# Designing a minibinder for a Clostridia FMN-binding domain-containing protein

The target is an FMN-binding domain-containing protein from Clostridia.

Target sequence: MKKKVIAVVLLASMTLTGCGSKAFTGEKVGEVPGGFGGTTKATVKFEEGKPVSVELDNVEDNGSSKAEASEAGTYDMNNAPGKKWHEQVDLLEEAIVSNEFDLSKLNVTDGKTDAVSGVTISVQEFVDAVQNALEQAK

Starting binder sequence: RRERAEEILERIEEIIKEIKKDINENDKDLRRLLNQLKDAFDAFESFRDKEKDEDIDDDVVDNLREEVMRVRIKYLKEKKRRR

A model of the two together, with the target as the first chain:
């Protein structure tokens, strides 16, 4: 009686592994090469298979964070109108989380979104990097 | 006003194309300049497409033109230093 029950419990623990990727908790990093060098990164945090936050950045050829450089004022977009680079990235992060990582809601056309007010930079590399991270957690 | 915005976008594309012809994998400074120009181009292009003519004032266009010319001058100095 008891020995069969113990064996069943151990097998049940081994067989309780979920189908697909829904059990993952942790971080995945999606990376896409930048157009003229550097790497576009998306760090996506997962809780029990669900993406819950994202941090986007571009790491330049010299290893520097473009977001940090933009915050410090050592990277700018030549006074292009609108928000600073890092501010636009923050808006995109907020939109992705608010959309529950449904990237189709960004309505990306020719690398641009019209669904996030204040985001005027190209988002194609960020979207690709997020998709890469999402695929890793499957 | 929209016409001036179009001229600035065309000039940025020309400068990107010019720098891109000289770029190689060891030209980190030129690649940084290209990334900066590409970000500026994308942002200004979106601004032009989304804003009305009255929001594209002469000061915005003039400032961008001056910055583009400053970047091109820096590129020409870098080009001479390497040759």
């Amino acid at each position: 009686m008891k020995k069969k029950v113990i064996a069943v419990v151990l097998l049940a623990s081994m067989t309780l592994t979920g189908c697909g990727s829904k059990a993952f908790t942790g971080e995945k990093v999606g990376e896409v090469p930048g157009g003229f060098g550097g790497t576009t990164k998306a760090t996506v945090k997962f809780e029990e298979g669900k993406p819950v936050s994202v941090e986007l950045d571009n790491v330049e050829d010299n290893g520097s964070s473009k977001a940090e450089a933009s915050e410090a004022g050592t990277y700018d977009m030549n006074n292009a109108p609108g928000k600073k680079w890092h501010e636009q990235v923050d808006l995109l992060e907020e939109a992705i989380v608010s959309n529950e990582f449904d990237l189709s809601k960004l309505n990306v056309t020719d690398g641009k979104t019209d669904a996030v007010s204040g985001v005027t930079i190209s988002v194609q590399e960020f979207v690709d990097a997020v998709q890469n991270a999402l695929e890793q957690a499957k | 006003r929209r016409e001036r915005a179009e001229e600035i976008l065309e000039r940025i594309e020309e400068i990107i194309k010019e720098i891109k012809k000289d770029i190689n994998e060891n030209d980190k400074d030129l690649r940084r300049l290209l990334n900066q120009l590409k970000d500026a181009f994308d942002a200004f292009e979106s601004f032009r497409d989304k804003e009305k003519d009255e929001d594209i004032d002469d000061d915005v266009v003039d400032n961008l033109r001056e910055e583009v010319m400053r970047v091109r001058i820096k590129y020409l100095k870098e080009k001479k230093r390497r040759r």

Every structure and binding outcome described here is predicted by computer, not measured.

## The middle of helix 2

What does N35Y/L37T/V71H do to the starting binder?

It scores below the template, meaning the best design so far, here the starting one. Binder Y35 keeps the asparagine's contact with target F36 and adds hydrogen bonds to the F36 and G37 backbone. T37 still only brushes target N78, and H71 makes no steady contact. Farther along, binder D42 and S46 lose their hydrogen bonds to target K112, which may outweigh the additions.

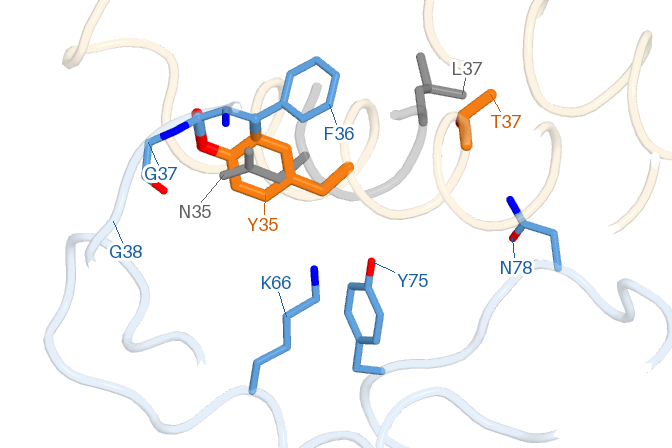
N35Y and L37T, with old side chains in gray and new ones in orange, beside target F36, G37, Y75 and N78 in blue. The close-ups each come from a single predicted structure, whose polar contacts are dashed; a bond that most other predictions lack is treated as absent in the text.

How does L37S/D39F/L64Q fare?

It brings a large predicted loss, and the binder cannot be placed with confidence. In the template, binder D39 forms a salt bridge with target K66 and a hydrogen bond to Y75. A phenylalanine side chain can make neither, though replacing the leucines near target N78 may also matter.

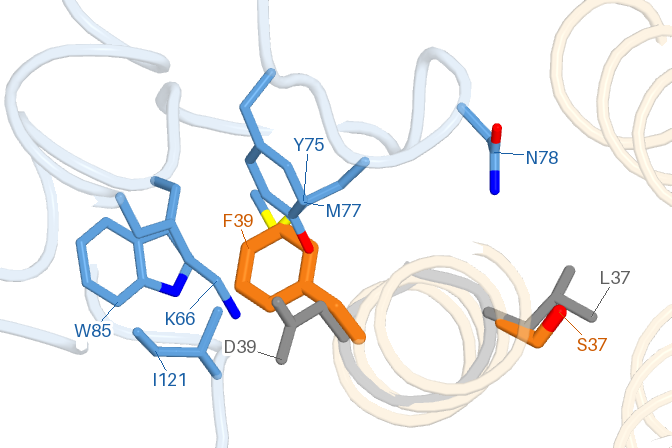
D39F and L37S, laid onto the template's pose, with target K66, Y75, M77 and N78.

What happens with D39N/F44N/R70K?

This trial scores far below the template and yields no reliable complex. Asparagine keeps the shape of binder D39 without its charge, while F44N removes a ring that rests on target P81. Either could be costly, whereas R70K conserves the charge of a residue that only grazes target N78.

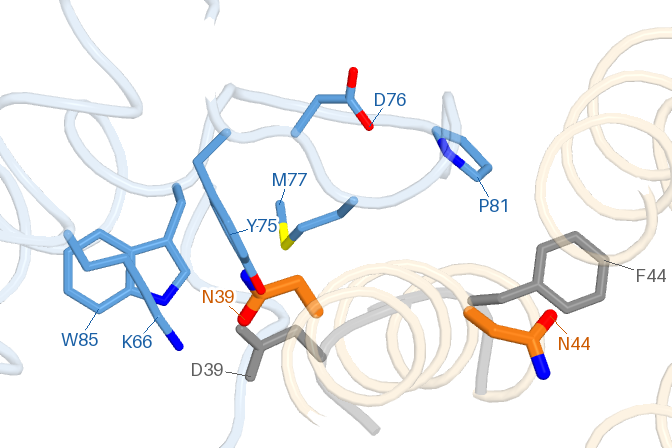
D39N and F44N, overlaid on the template's pose, near target K66, Y75 and P81.

Does A40V/F44Y change the prediction?

It scores about level with the template and is not kept. Binder V40 sits against target M77 as the alanine does, and Y44 reaches target A80 as well as P81. Binder S46 loses its hydrogen bonds to target K112 and T120, so the changes may cancel out.

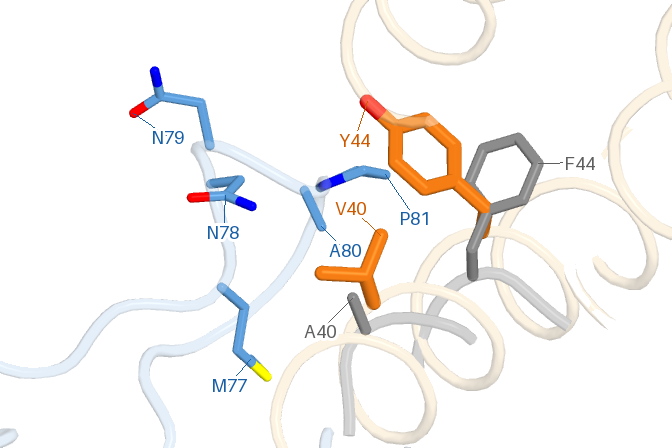
A40V and F44Y beside target M77, A80 and P81.

What comes of L37R/D42H?

The result is a large predicted loss, with no dependable placement. Binder D42 lies against the positively charged target K112 in the template, where histidine is probably a poorer match than an acid. L37 hardly meets the target, so an arginine there might instead disturb the binder's own packing.

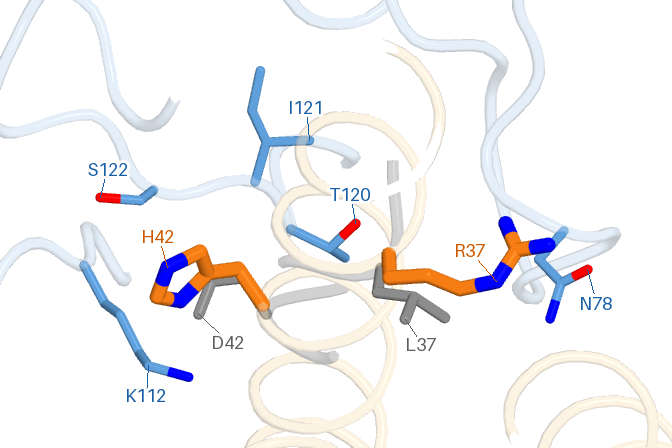
D42H and L37R with target N78, K112 and S122.

And L37F/R70E?

It scores below the template, and its position on the target is uncertain. One mutation adds bulk to helix 2 and the other reverses a charge on helix 3. Both original residues only skim target N78, so the contacts do not explain the loss.

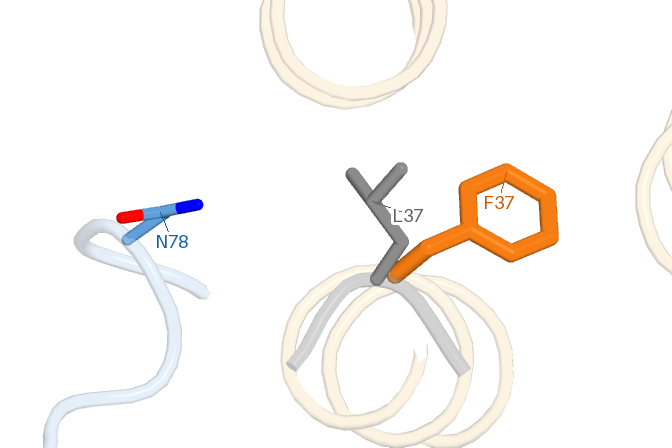
L37F next to target N78.

Where does L34A/L37K/F47Y land?

It gives a predicted loss, without a trustworthy complex. L34A shortens a side chain that leans on target F36, L37K puts a charge in place of a hydrophobic residue, and F47Y adds a hydroxyl to the ring facing target P81. Their effects cannot be separated.

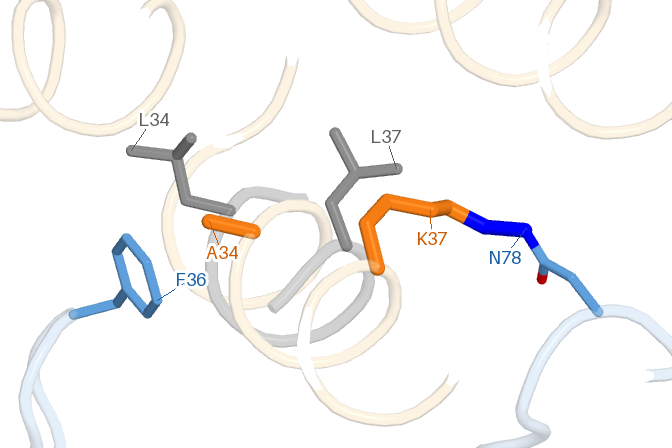
L34A and L37K with target F36 and N78.

## Helix 2 and its neighbors

How does R32F/K50P/E67Y compare?

The prediction is essentially unchanged, and the template stays. Binder position 32 trades a salt bridge with target E60 for packing against Y75, plausibly an even exchange. The binder's loop residue P50 has no steady contact, and Y67 on helix 3 still touches target N78 but lets go of N79.

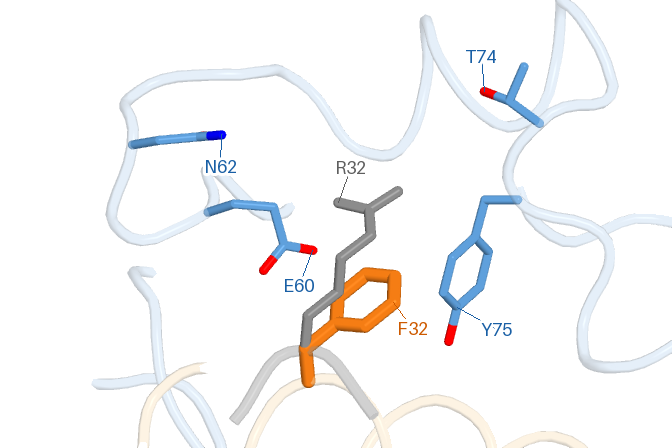
R32F among target E60, T74 and Y75.

What is the effect of N35L/D39W?

It scores far below the template, and no convincing binding position emerges. N35L removes an amide beside target F36. D39W puts a bulky, uncharged ring where a small acid meets target K66 and Y75, probably a poor fit for those polar partners.

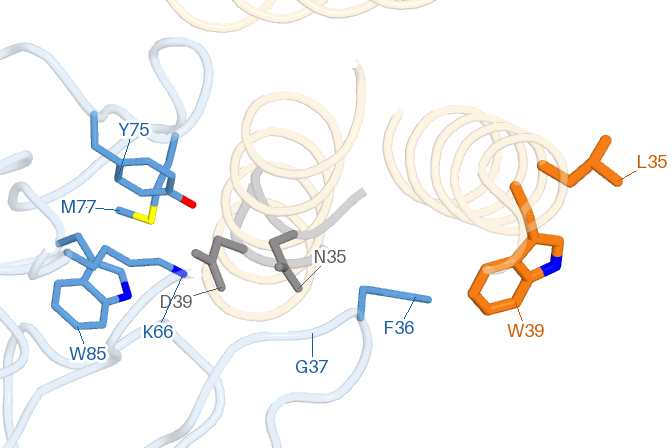
D39W and N35L, set onto the template's pose, with target F36, K66 and Y75.

What about D39V/F47M/K50Y?

A large predicted loss follows, again with uncertain placement. Valine cannot make the polar contacts of binder D39, methionine replaces the ring on target P81, and K50 has little contact to lose. Small, bulky and polar replacements of D39 all accompany large losses, suggesting that the carboxylate matters, although none is tested alone.

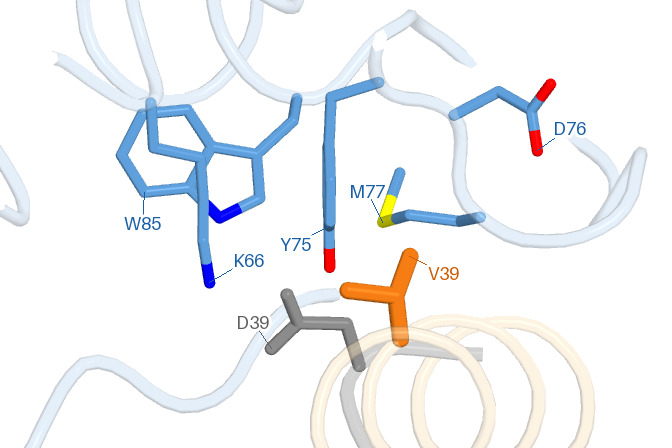
D39V, laid onto the template's pose, near target K66, Y75 and M77.

How does I16T/E45P/L64Y, with a mutation in each helix, turn out?

It scores far below the template and cannot be reliably positioned. E45P removes a salt bridge with target K112, and proline, lacking a backbone NH, may also distort helix 2. The other mutations alter a faint contact with target F36 and the packing against target N78.

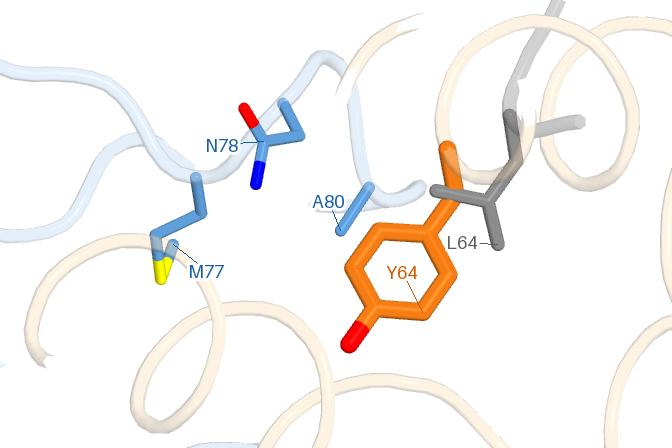
L64Y, overlaid on the template's pose, beside target M77, N78 and A80.

What does F44Y/F47Y do?

It gives a large predicted gain and becomes the template. Both rings stay on target P81, a natural partner for aromatic faces, and Y44 also reaches target A80. Elsewhere, binder K20 gains a hydrogen bond to the backbone of target G35. The hydroxyls may suit a partly exposed patch, but they make no hydrogen bond to the target. Each mutation appears in an earlier trial without a gain, so the benefit may need the pair or may be masked there by other mutations.

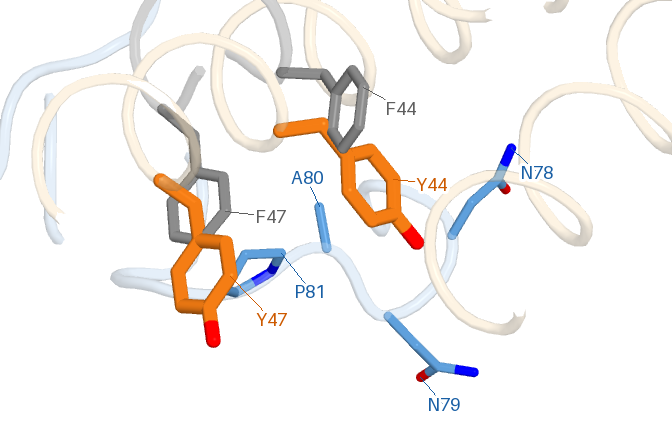
F44Y and F47Y with target A80 and P81.

## The target loops at F36, P81 and K112

How does K28R/R31S/L34F fare on this template?

The predicted loss is large, and the complex is uncertain. In the template, binder R31 lies against target F36 and hydrogen bonds to its backbone, which serine is probably too short to do. L34F may crowd the same ring, while K28R keeps a positive charge beside target D61.

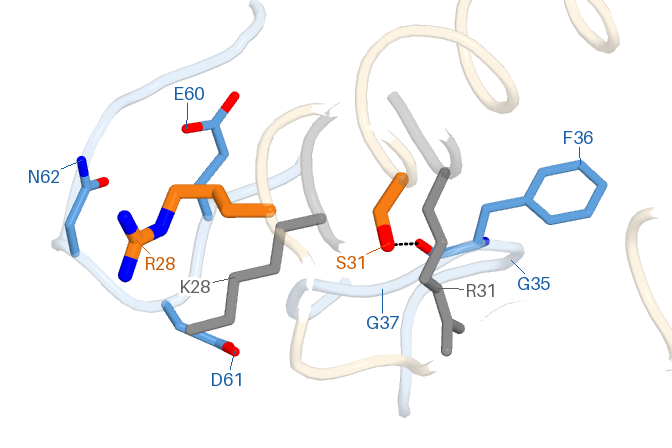
R31S and K28R near target F36, E60 and D61.

What happens with A43F/Y47F?

It scores far below the template. Binder F43 reaches target N79, G82 and T120, where the alanine makes little or no contact. However, F47 has no steady hold on the target, binder Y44 leaves target A80, and binder A40 leaves target M77. The new ring may wedge the surfaces apart, though the missing hydroxyl could share the blame.

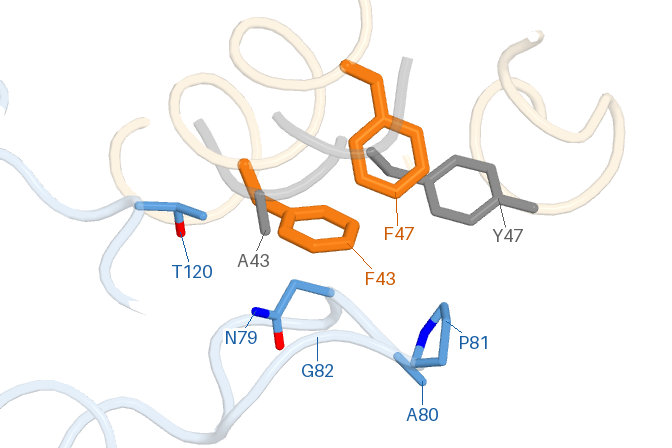
A43F and Y47F among target N79, P81, G82 and T120.

Where does L34Q/E67H stand?

It scores below the template. Binder Q34 still touches target F36, and H67 settles against target N78, but binder K20 loses its hydrogen bond to target G35. A polar glutamine may also be a poorer neighbor than leucine for the F36 ring.

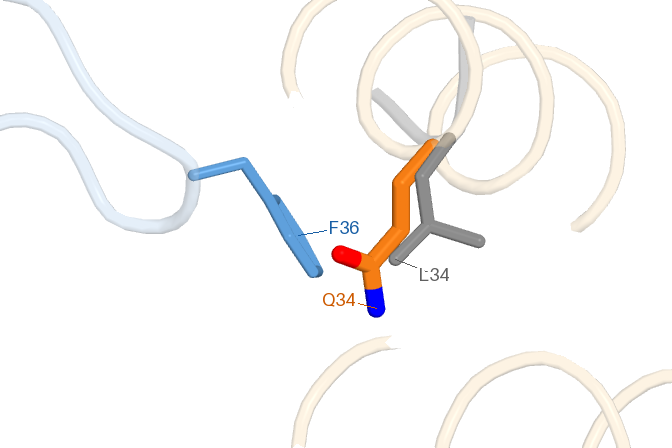
L34Q beside target F36.

What follows from K20L/D42H?

The trial ends in a large predicted loss. Binder L20 stays against target F36, but its side chain cannot hydrogen bond to G35. H42 gives up the salt bridge with target K112 and touches S122 instead, while binder Q36 loses its hold on target D76. Either mutation could account for the drop.

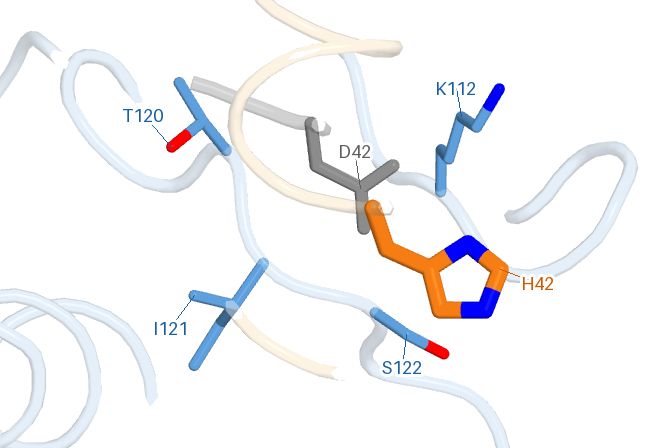
D42H with target K112, T120 and S122.

## The rim of the interface and target F36

How does K28P/S46T/V60D compare?

It scores above the template and replaces it. Binder P28 still rests on target D61, T46 stays on target T120, and D60 has no steady contact. Binder Y47 now reaches target G82, while binder D39 loses its salt bridge with target K66. These contacts do not readily explain the gain. Proline may steady the start of helix 2, but no mutation is isolated.

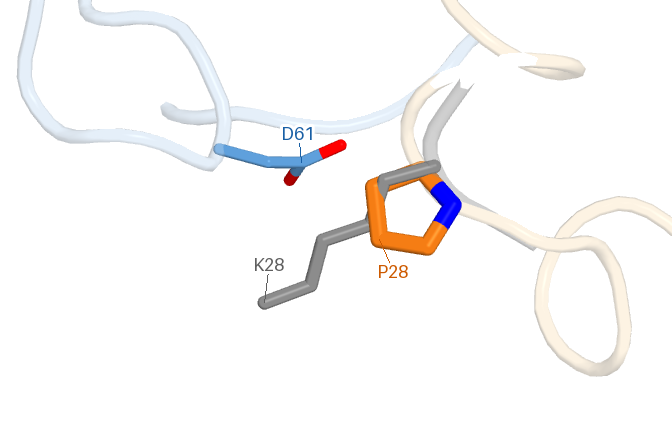
K28P next to target D61.

What does I23V/N35S bring?

It brings a predicted loss. The shorter V23 on helix 1 no longer reaches target F36. Binder S35 keeps the asparagine's contacts and adds a hydrogen bond to target K66, which apparently does not make up for thinner packing around F36.

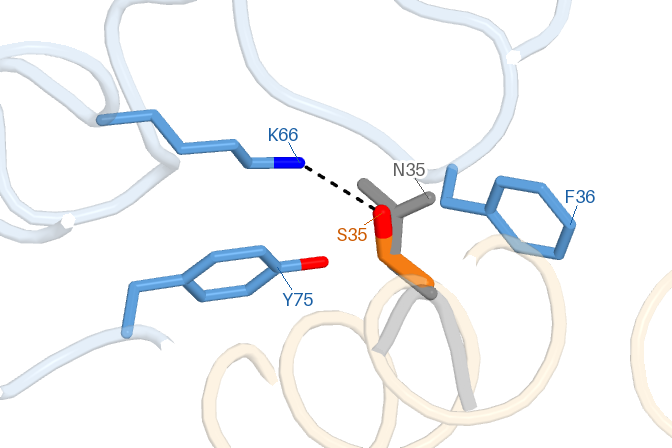
N35S with target F36, K66 and Y75.

And how does K20M/L64H/E67L fare?

It scores far below the template. Like leucine, methionine at binder position 20 touches target F36 but drops the hydrogen bond to G35. On helix 3, H64 only brushes target N78, while L67 lies against it. The repeated pattern suggests that the lysine's amino group matters, though other mutations accompany it each time.

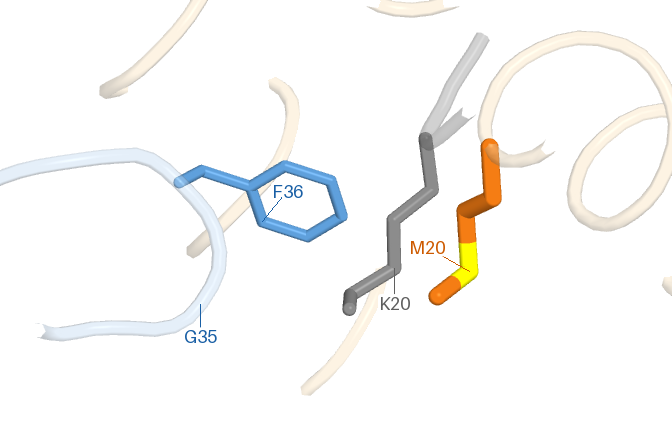
K20M beside target G35 and F36.

## The whole interface

The best design carries K28P/F44Y/S46T/F47Y/V60D, scores far above the start and has a confidently predicted interface.

Final binder sequence: RRERAEEILERIEEIIKEIKKDINENDPDLRRLLNQLKDAFDAYETYRDKEKDEDIDDDDVDNLREEVMRVRIKYLKEKKRRR

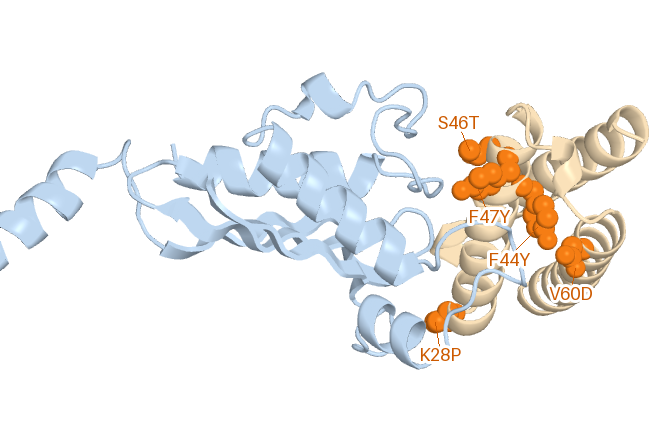
The final complex, with the target in pale blue, the binder in pale orange and side chains that differ from the start as orange spheres.

What does this target want from a binder?

The predictions favor a helix laid across the target's loops, with tyrosines at binder positions 44 and 47 against target P81. They also favor surrounding target F36 with binder I23, L34, N35 and the long side chains of K20, R31 and K38, with K20 hydrogen bonding to the target's G35 backbone.

In the middle, the favored binder has an aspartate at 39 and a glutamine at 36 to hydrogen bond with target Y75, and small residues at 40 and 43. Charges are complementary on either side: binder R31 and R32 meet target D61 and E60, and binder D42 and E45 meet target K112. Binder P28, T46 and D60 are supported only as a group.

The predictions disfavor replacing binder D39, D42, K20, L34, N35 or L37, even though L37 scarcely touches the target. Bulk at 43 and proline at 45 also accompany large predicted losses. Because every trial combines mutations, these preferences for single positions remain inferences.